# Antibody side chains at the surface of HypC/HupF

The target was the hydrogenase assembly chaperone HypC/HupF, whose residues appear without a prefix: MCVAVPAEVLEIKEGNIGLVDYGNLKQEVRLDLVDVKVGEYVLVHVGFAIQRLSREEGLETLEIFKQVYAALEE

The starting antibody Fv, with heavy (H:) and light (L:) chains each numbered sequentially: VH: EVQLLESGGGLVQPGGSLRLSCAASGFTFSDFHMAWVRQAPGKGLEWVSRIQAVSGMTHYADSVKGRFTISRDNSKNTLYLQMNSLRAEDTAVYYCAGEKHVYSGSTTRTPFGIEIHWGQGTLVTVSS VL: DIQMTQSPSSLSASVGDRVTITCRASQSVEEFLAWYQQKPGKAPKLLIYKASNLQTGVPSRFSGSGSGTEFSLTISGLQPDDFATYYCQQDLRAPFTFGQGTKVEIK

Structure prediction before any mutation:
Amino acid sequence: MCVAVPAEVLEIKEGNIGLVDYGNLKQEVRLDLVDVKVGEYVLVHVGFAIQRLSREEGLETLEIFKQVYAALEE
Amino acid sequence: EVQLLESGGGLVQPGGSLRLSCAASGFTFSDFHMAWVRQAPGKGLEWVSRIQAVSGMTHYADSVKGRFTISRDNSKNTLYLQMNSLRAEDTAVYYCAGEKHVYSGSTTRTPFGIEIHWGQGTLVTVSS
Amino acid sequence: DIQMTQSPSSLSASVGDRVTITCRASQSVEEFLAWYQQKPGKAPKLLIYKASNLQTGVPSRFSGSGSGTEFSLTISGLQPDDFATYYCQQDLRAPFTFGQGTKVEIK
């Protein structure tokens, strides 16, 4: 999709691979560019996490995007 | 005590509309992704729709897209399903469900857990 | 959409039996498959998530295995409480489709 949304980090695997969840899709992404923990959020670009958000920051960011994401689904 | 309680089911004619509600208690509703799953009498489970926690992004099965709208009101701990242009094949028990991922401890290697809650369903009958 | 096909549609078994139910996906769902148990008039109950992880409070006689397109649920030492209908559901991407169900009946 062309709309970026913070993804929740569910699992960190060997080789700096993270399992992330957008809600509608789970995906493996590269974590080489960020230092992140499970339960935190990331922004993903071209298969890489490019920005780490703490859990609190991720939830706040999702709240800000709430109206935009709802409009795009309609 | 955790509870999800659906309401608003009933008998409706084809082409009609109905609004289902699902009242939540005993857990932090705003943390949960919420979904509707339906089951036609004597048939299997069918995923209908989901609304994500916080972001509010929504997704629908193709069979209901454009006719059903999922929404939530976190201040009332309530999930909704607006059903328009109802058809006979929409006849089913509608279940409300909520889930979130749970992380134990600080470890990066432990598989995530799931907290999940289901309601007991509300019957929607679409018949002439 | 990813189609989920369960086998068998029904089976008869006795208390103490080992039973295996299979679920096939029309395309890879990786490891993102859940198993549910449902009894008549009740909501589904999650047994297994991520193919093989046992949900809290579920007896250890339940186990799941598989990845990609082929998955199985095994009940080792069937108990009276286990006579129910079982559903797989893929959890990789929306729409999160269910299998058609497998009814486990007492012989």

All structures and all changes in binding described here came from prediction, not from experiment.

Round 1. Together, L:F32Y in CDR-L1 and L:R93Y in CDR-L3 were predicted to impair binding. The new tyrosines kept the partners of the residues they replaced, L19 and K26 for position 32 and L25 for position 93. Neither hydroxyl found a hydrogen bond on the target, and the contacts offered no clear reason for the decline. The starting design remained the parent sequence.

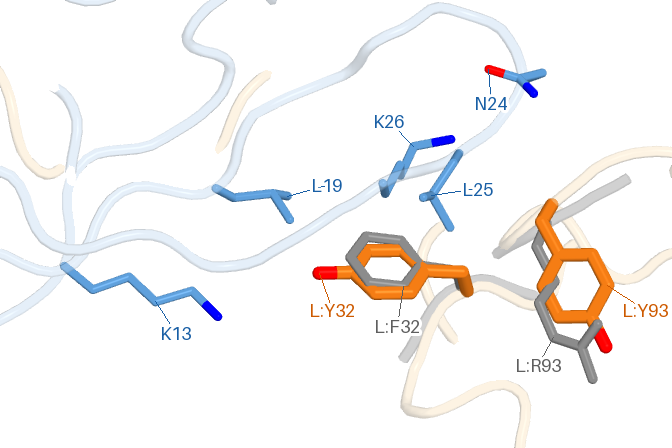
L:F32Y and L:R93Y near L19, L25 and K26, with old side chains in gray, new ones in orange and target residues in blue. Dashes in these pictures mark polar contacts in a single prediction; the description keeps to bonds found in a majority of the models.

Round 2. With H:H101S and H:Y103F, both in CDR-H3, computed binding went down. H:H101 had rested on L10, but the shorter serine made no lasting contact. H:Y103 had hydrogen-bonded to E8 while lying against L10, V38 and G39; phenylalanine, which lacks the hydroxyl, lay against R55 instead. The pose shifted, H:V102 took up contact with L10 and V38, and H:R50 came near the like charge of K26. Either swap could have unsettled the loop, and neither was kept.

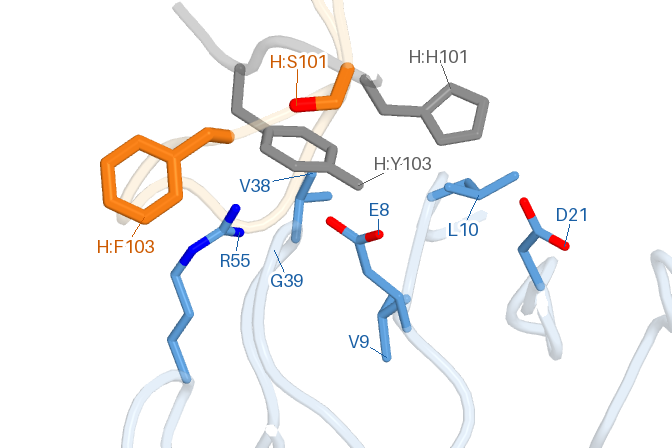
H:Y103F and H:H101S with E8, L10, V38, G39 and R55.

Round 3. A variant carrying H:V54E and H:M57L in CDR-H2, along with H:H101R, scored below the parent sequence. The arginine kept the L10 contact and formed salt bridges with E8 and D21, but also brought its positive charge close to K26. H:E54 set a carboxylate against the nonpolar L59, where valine had been, and position 57 moved from grazing V5 to touching K66. Repulsion and the cost of stripping water from charged groups may have outweighed the new salt bridges. All three swaps were dropped.

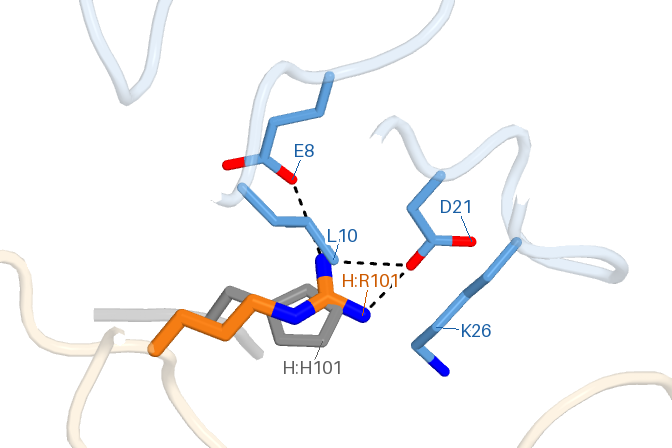
H:H101R among E8, L10, D21 and K26.

Round 4. The single swap H:G56M left computed binding about where it was. Glycine had made no stable contact, whereas methionine reached from CDR-H2 to the helical residue K66. Its neighbor H:S55 lost contact with L62, however, so one contact may simply have been traded for another. The glycine stayed.

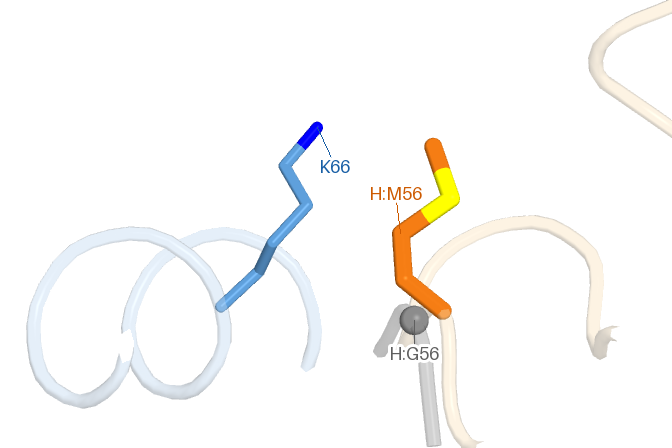
H:G56M beside K66.

Round 5. H:F112Y, in CDR-H3, was predicted to stabilize the complex. The ring still lay on L10 and now touched E11 as well. Over in CDR-H2, H:R50 and H:Q52 gained hydrogen bonds to the backbone of G23 and N24, respectively. Since the tyrosine made no hydrogen bond to the target itself, the benefit may have come partly from a better seating of the antibody on that target loop. This variant became the parent sequence.

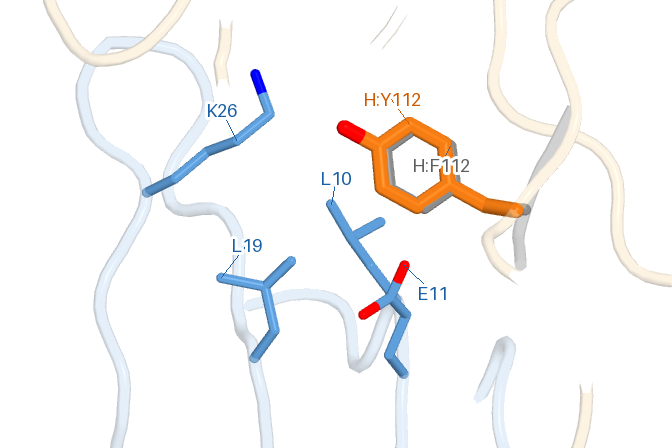
H:F112Y with L10, E11, L19 and K26.

Round 6. Computed binding went up with two CDR-L1 swaps, L:E30V and L:F32Q. The glutamate had had no regular partner, and valine lightly brushed K13 and E28. Glutamine stayed against K26 but gave up the phenylalanine's contact with L19, while H:Y112 lost touch with E11. Added contact was therefore an unlikely explanation; removing a negative charge from the vicinity of E28 was a more plausible one, though the two swaps were not separated here. Both passed into the parent sequence.

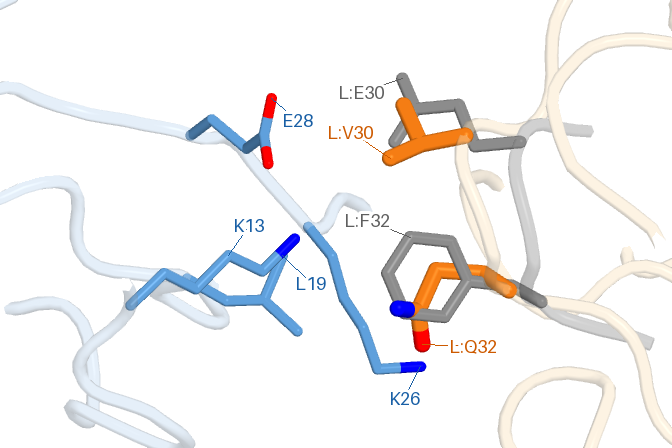
L:F32Q and L:E30V near K13, L19, K26 and E28.

Round 7. The combination of H:M57L, H:T108S and L:V30Y was predicted to destabilize the complex. Leucine met Y69 just as methionine had, and serine at CDR-H3 position 108 gained a contact with I12. The bulky L:Y30 lost even the valine's faint touch on K13 and E28. Such small differences did not identify a cause, and the parent sequence was unchanged.

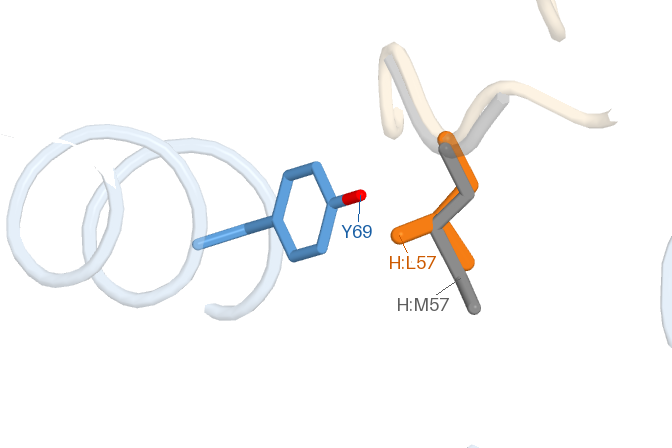
H:M57L next to Y69.

Round 8. On its own, H:S55G scored below the parent sequence. Serine had sat against L62, whereas glycine only skimmed L62, E63 and K66. Nearby, H:Q52 lost its hydrogen bonds to the backbone of Y22 and N24. Glycine removes a side chain and frees the backbone, so CDR-H2 may have lost both its support on the helix and some of its order. Serine was retained.

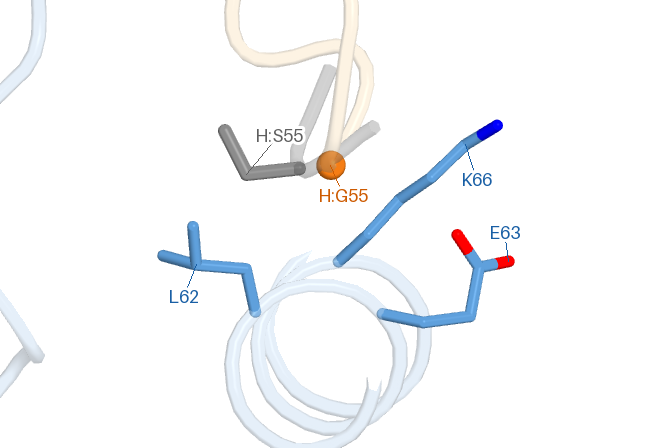
H:S55G facing L62, E63 and K66.

Round 9. H:Y103H, H:R109L and L:F96H were jointly predicted to impair binding. Histidine at 103 barely reached V38, giving up the tyrosine's hydrogen bond to E8 and its packing across E8, L10, V38 and G39. L:H96 likewise only grazed N24, on which phenylalanine had rested, and position 109 was marginal before and after. New hydrogen bonds from H:H59 to N24 and from H:H101 to D21 apparently did not make up for replacing two large rings with smaller, more polar ones. The set was discarded.

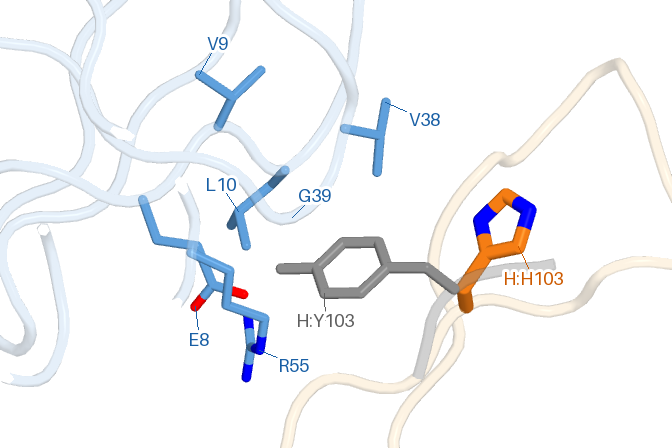
H:Y103H with E8, L10, V38, G39 and R55.

Round 10. Computed binding went down sharply with H:Y103G alone. The E8 hydrogen bond and the ring's broad packing disappeared, leaving a trace of contact with V38. The interface also rearranged: H:Q52 let go of Y22 and N24, H:V54 moved from L62 to L59, and backbone hydrogen bonds appeared between H:S55 and K66 and between H:T110 and I12. This suggested that the tyrosine both supplied contacts and held the wider pose in place. It stayed in the parent sequence.

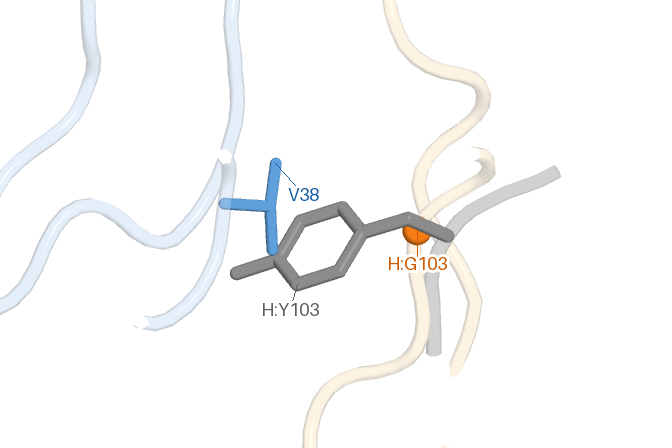
H:Y103G near V38, with the old binder laid onto the new pose.

Round 11. A variant with H:Y112V, L:K50A and L:L92F scored above the parent sequence. Valine gave up the tyrosine's contact with L10, and alanine removed the salt bridge from CDR-L2 to E11. H:Y103 also left L10, and H:Q52 lost its bond to Y22. In CDR-L3, phenylalanine preserved the leucine's packing on K26 and the main-chain hydrogen bond to it, while L:Q32 gained a hydrogen bond to K26 and contact with L19. A snugger fit around K26 may have outweighed the losses, although no single swap could be credited. All three were carried forward.

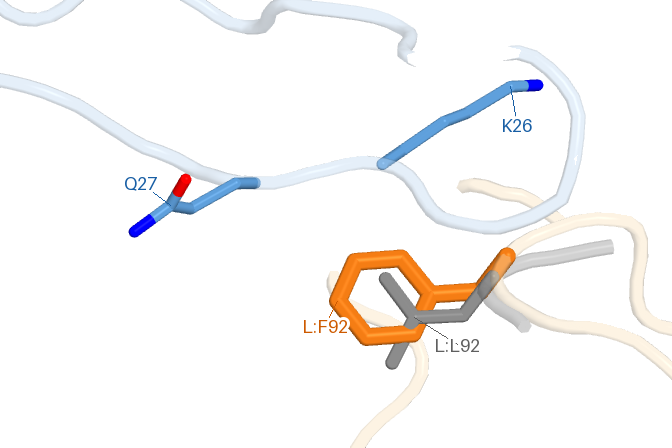
L:L92F beside K26 and Q27.

Round 12. H:H101S, H:T108E and L:F92Y together were predicted to destabilize the complex severely. Serine at 101 again failed to reach L10, and glutamate at 108 only brushed V38. L:Y92 kept the phenylalanine's contacts and added a hydrogen bond to the K26 backbone. CDR-H3 found new contacts with E11 and I12, but H:R50 and H:Q52 released G23 and N24, and H:V54 slid from L62 to L59. With the light-chain contacts intact, the heavy-chain swaps seemed the likelier cause. None was adopted.

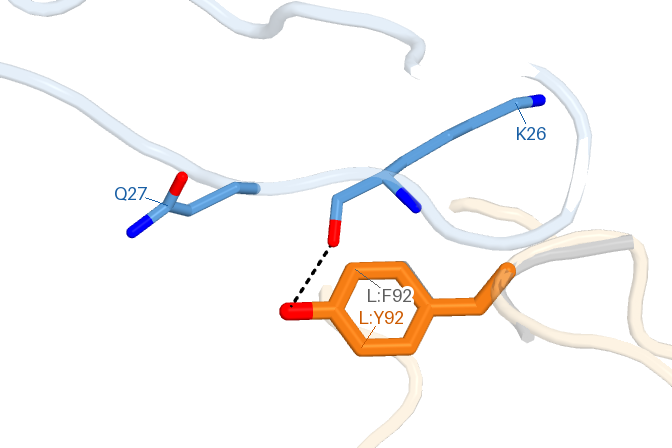
L:F92Y alongside K26 and Q27.

Round 13. L:V30E, a return to the starting residue, was predicted to impair binding. Both side chains lay against E28, but glutamate placed one negative charge next to another. Because nothing else was swapped, this supported the idea that relief of repulsion had contributed in round 6. Valine remained.

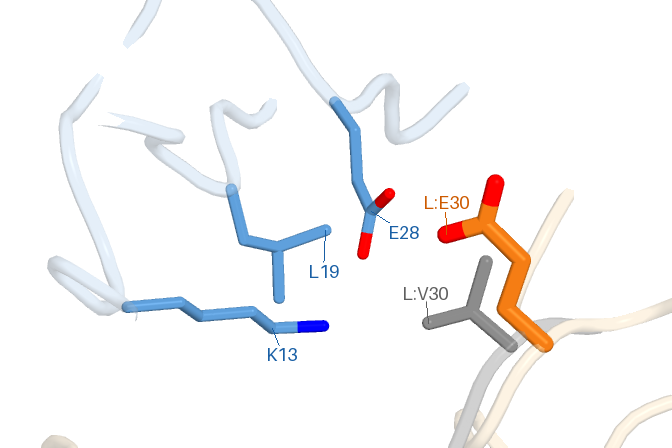
L:V30E with K13, L19 and E28.

Round 14. The pair H:Y103H and L:V30K scored far below the parent sequence. Histidine held on to V38 but lost the E8 hydrogen bond and the contacts with G39 and R55. Lysine might have been expected to pair with E28, yet it formed no salt bridge and lost the valine's contact. The hydrogen bonds from H:R50 and H:Q52 to the target loop broke, and H:V54 left L62. The resemblance to round 10 pointed toward the missing tyrosine, without clearing the lysine. Both swaps were rejected.

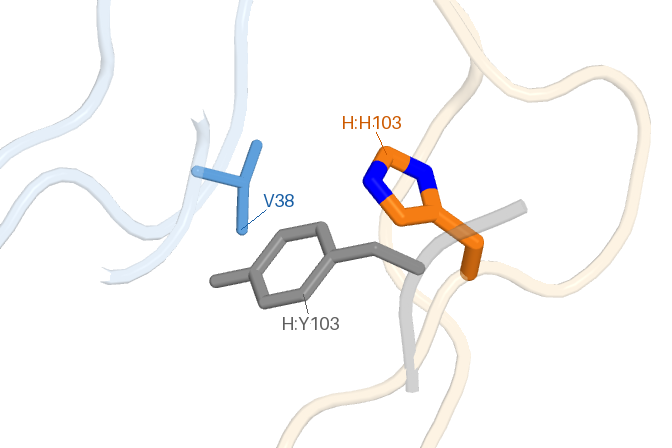
H:Y103H near V38, with the old binder laid onto the new pose.

Round 15. L:V30I, L:F92Y and L:R93Y made no appreciable difference to computed binding. Each new residue kept its predecessor's partner: E28, K26 and L25, respectively. H:Q52 lost its bond to N24 and L:Q32 its contact with L19, at no evident net cost. Tolerance of L:Y92 here fitted the view that the heavy-chain swaps had caused the drop in round 12. The parent sequence stood.

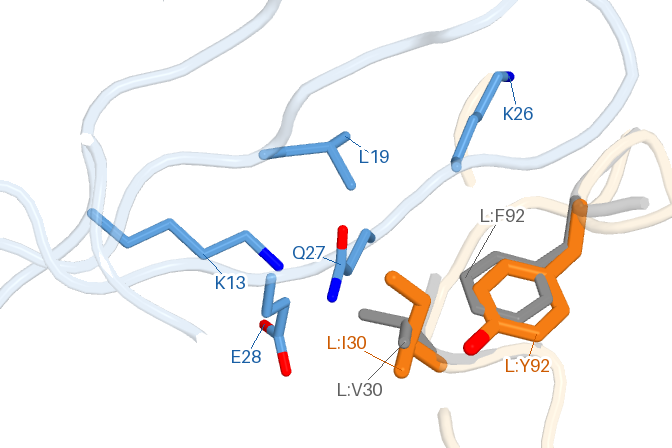
L:F92Y and L:V30I with K13, L19, K26, Q27 and E28.

The best design overall came from round 11. It differed from the start by H:F112V, L:E30V, L:F32Q, L:K50A and L:L92F, scored far above it, and had a confidently predicted interface.

Its sequence was: VH: EVQLLESGGGLVQPGGSLRLSCAASGFTFSDFHMAWVRQAPGKGLEWVSRIQAVSGMTHYADSVKGRFTISRDNSKNTLYLQMNSLRAEDTAVYYCAGEKHVYSGSTTRTPVGIEIHWGQGTLVTVSS VL: DIQMTQSPSSLSASVGDRVTITCRASQSVVEQLAWYQQKPGKAPKLLIYAASNLQTGVPSRFSGSGSGTEFSLTISGLQPDDFATYYCQQDFRAPFTFGQGTKVEIK

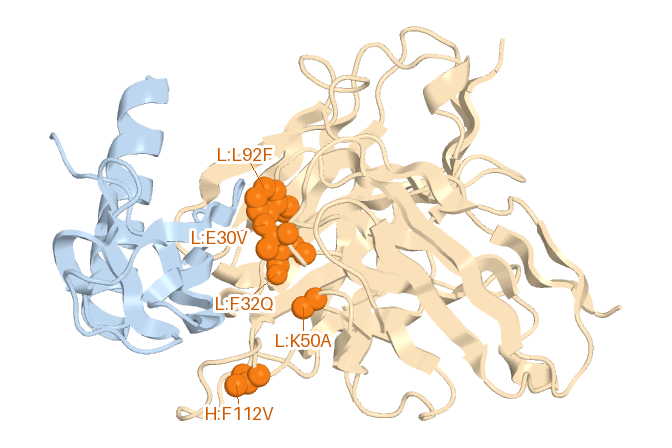
The whole final complex, with the target in pale blue, the binder in pale orange and the side chains that differ from the start as orange spheres.

On the heavy chain, the predictions favored tyrosine at H:103, hydrogen-bonded to E8 and lying over V38, G39 and R55. Every variant that replaced it scored lower, and glycine alone was enough for a large loss. Histidine at H:101 covered L10, and no variant with serine or arginine there did as well, though these always came with other swaps. CDR-H2 did best with H:V54 and H:S55 against L62, and with H:R50 and H:Q52 bonded to the backbone of G23 and N24.

On the light chain, the favored arrangement surrounded K26 with a salt bridge from L:D91, a hydrogen bond from L:Q32, and an aromatic residue at L:92 that also paired with its backbone. L:A94 and L:F96 held the neighboring N24. Facing E28, position L:30 was best filled by a compact, uncharged side chain, with valine preferred to glutamate and isoleucine apparently tolerated. Neither a ring at H:112 nor the salt bridge from L:50 to E11 was indispensable.

The predictions argued against shrinking H:103, placing glycine at H:55 or putting an acid at L:30. They also gave no reason to pursue an extra salt bridge or hydrogen bond at the expense of the packing that already held the two partners in register.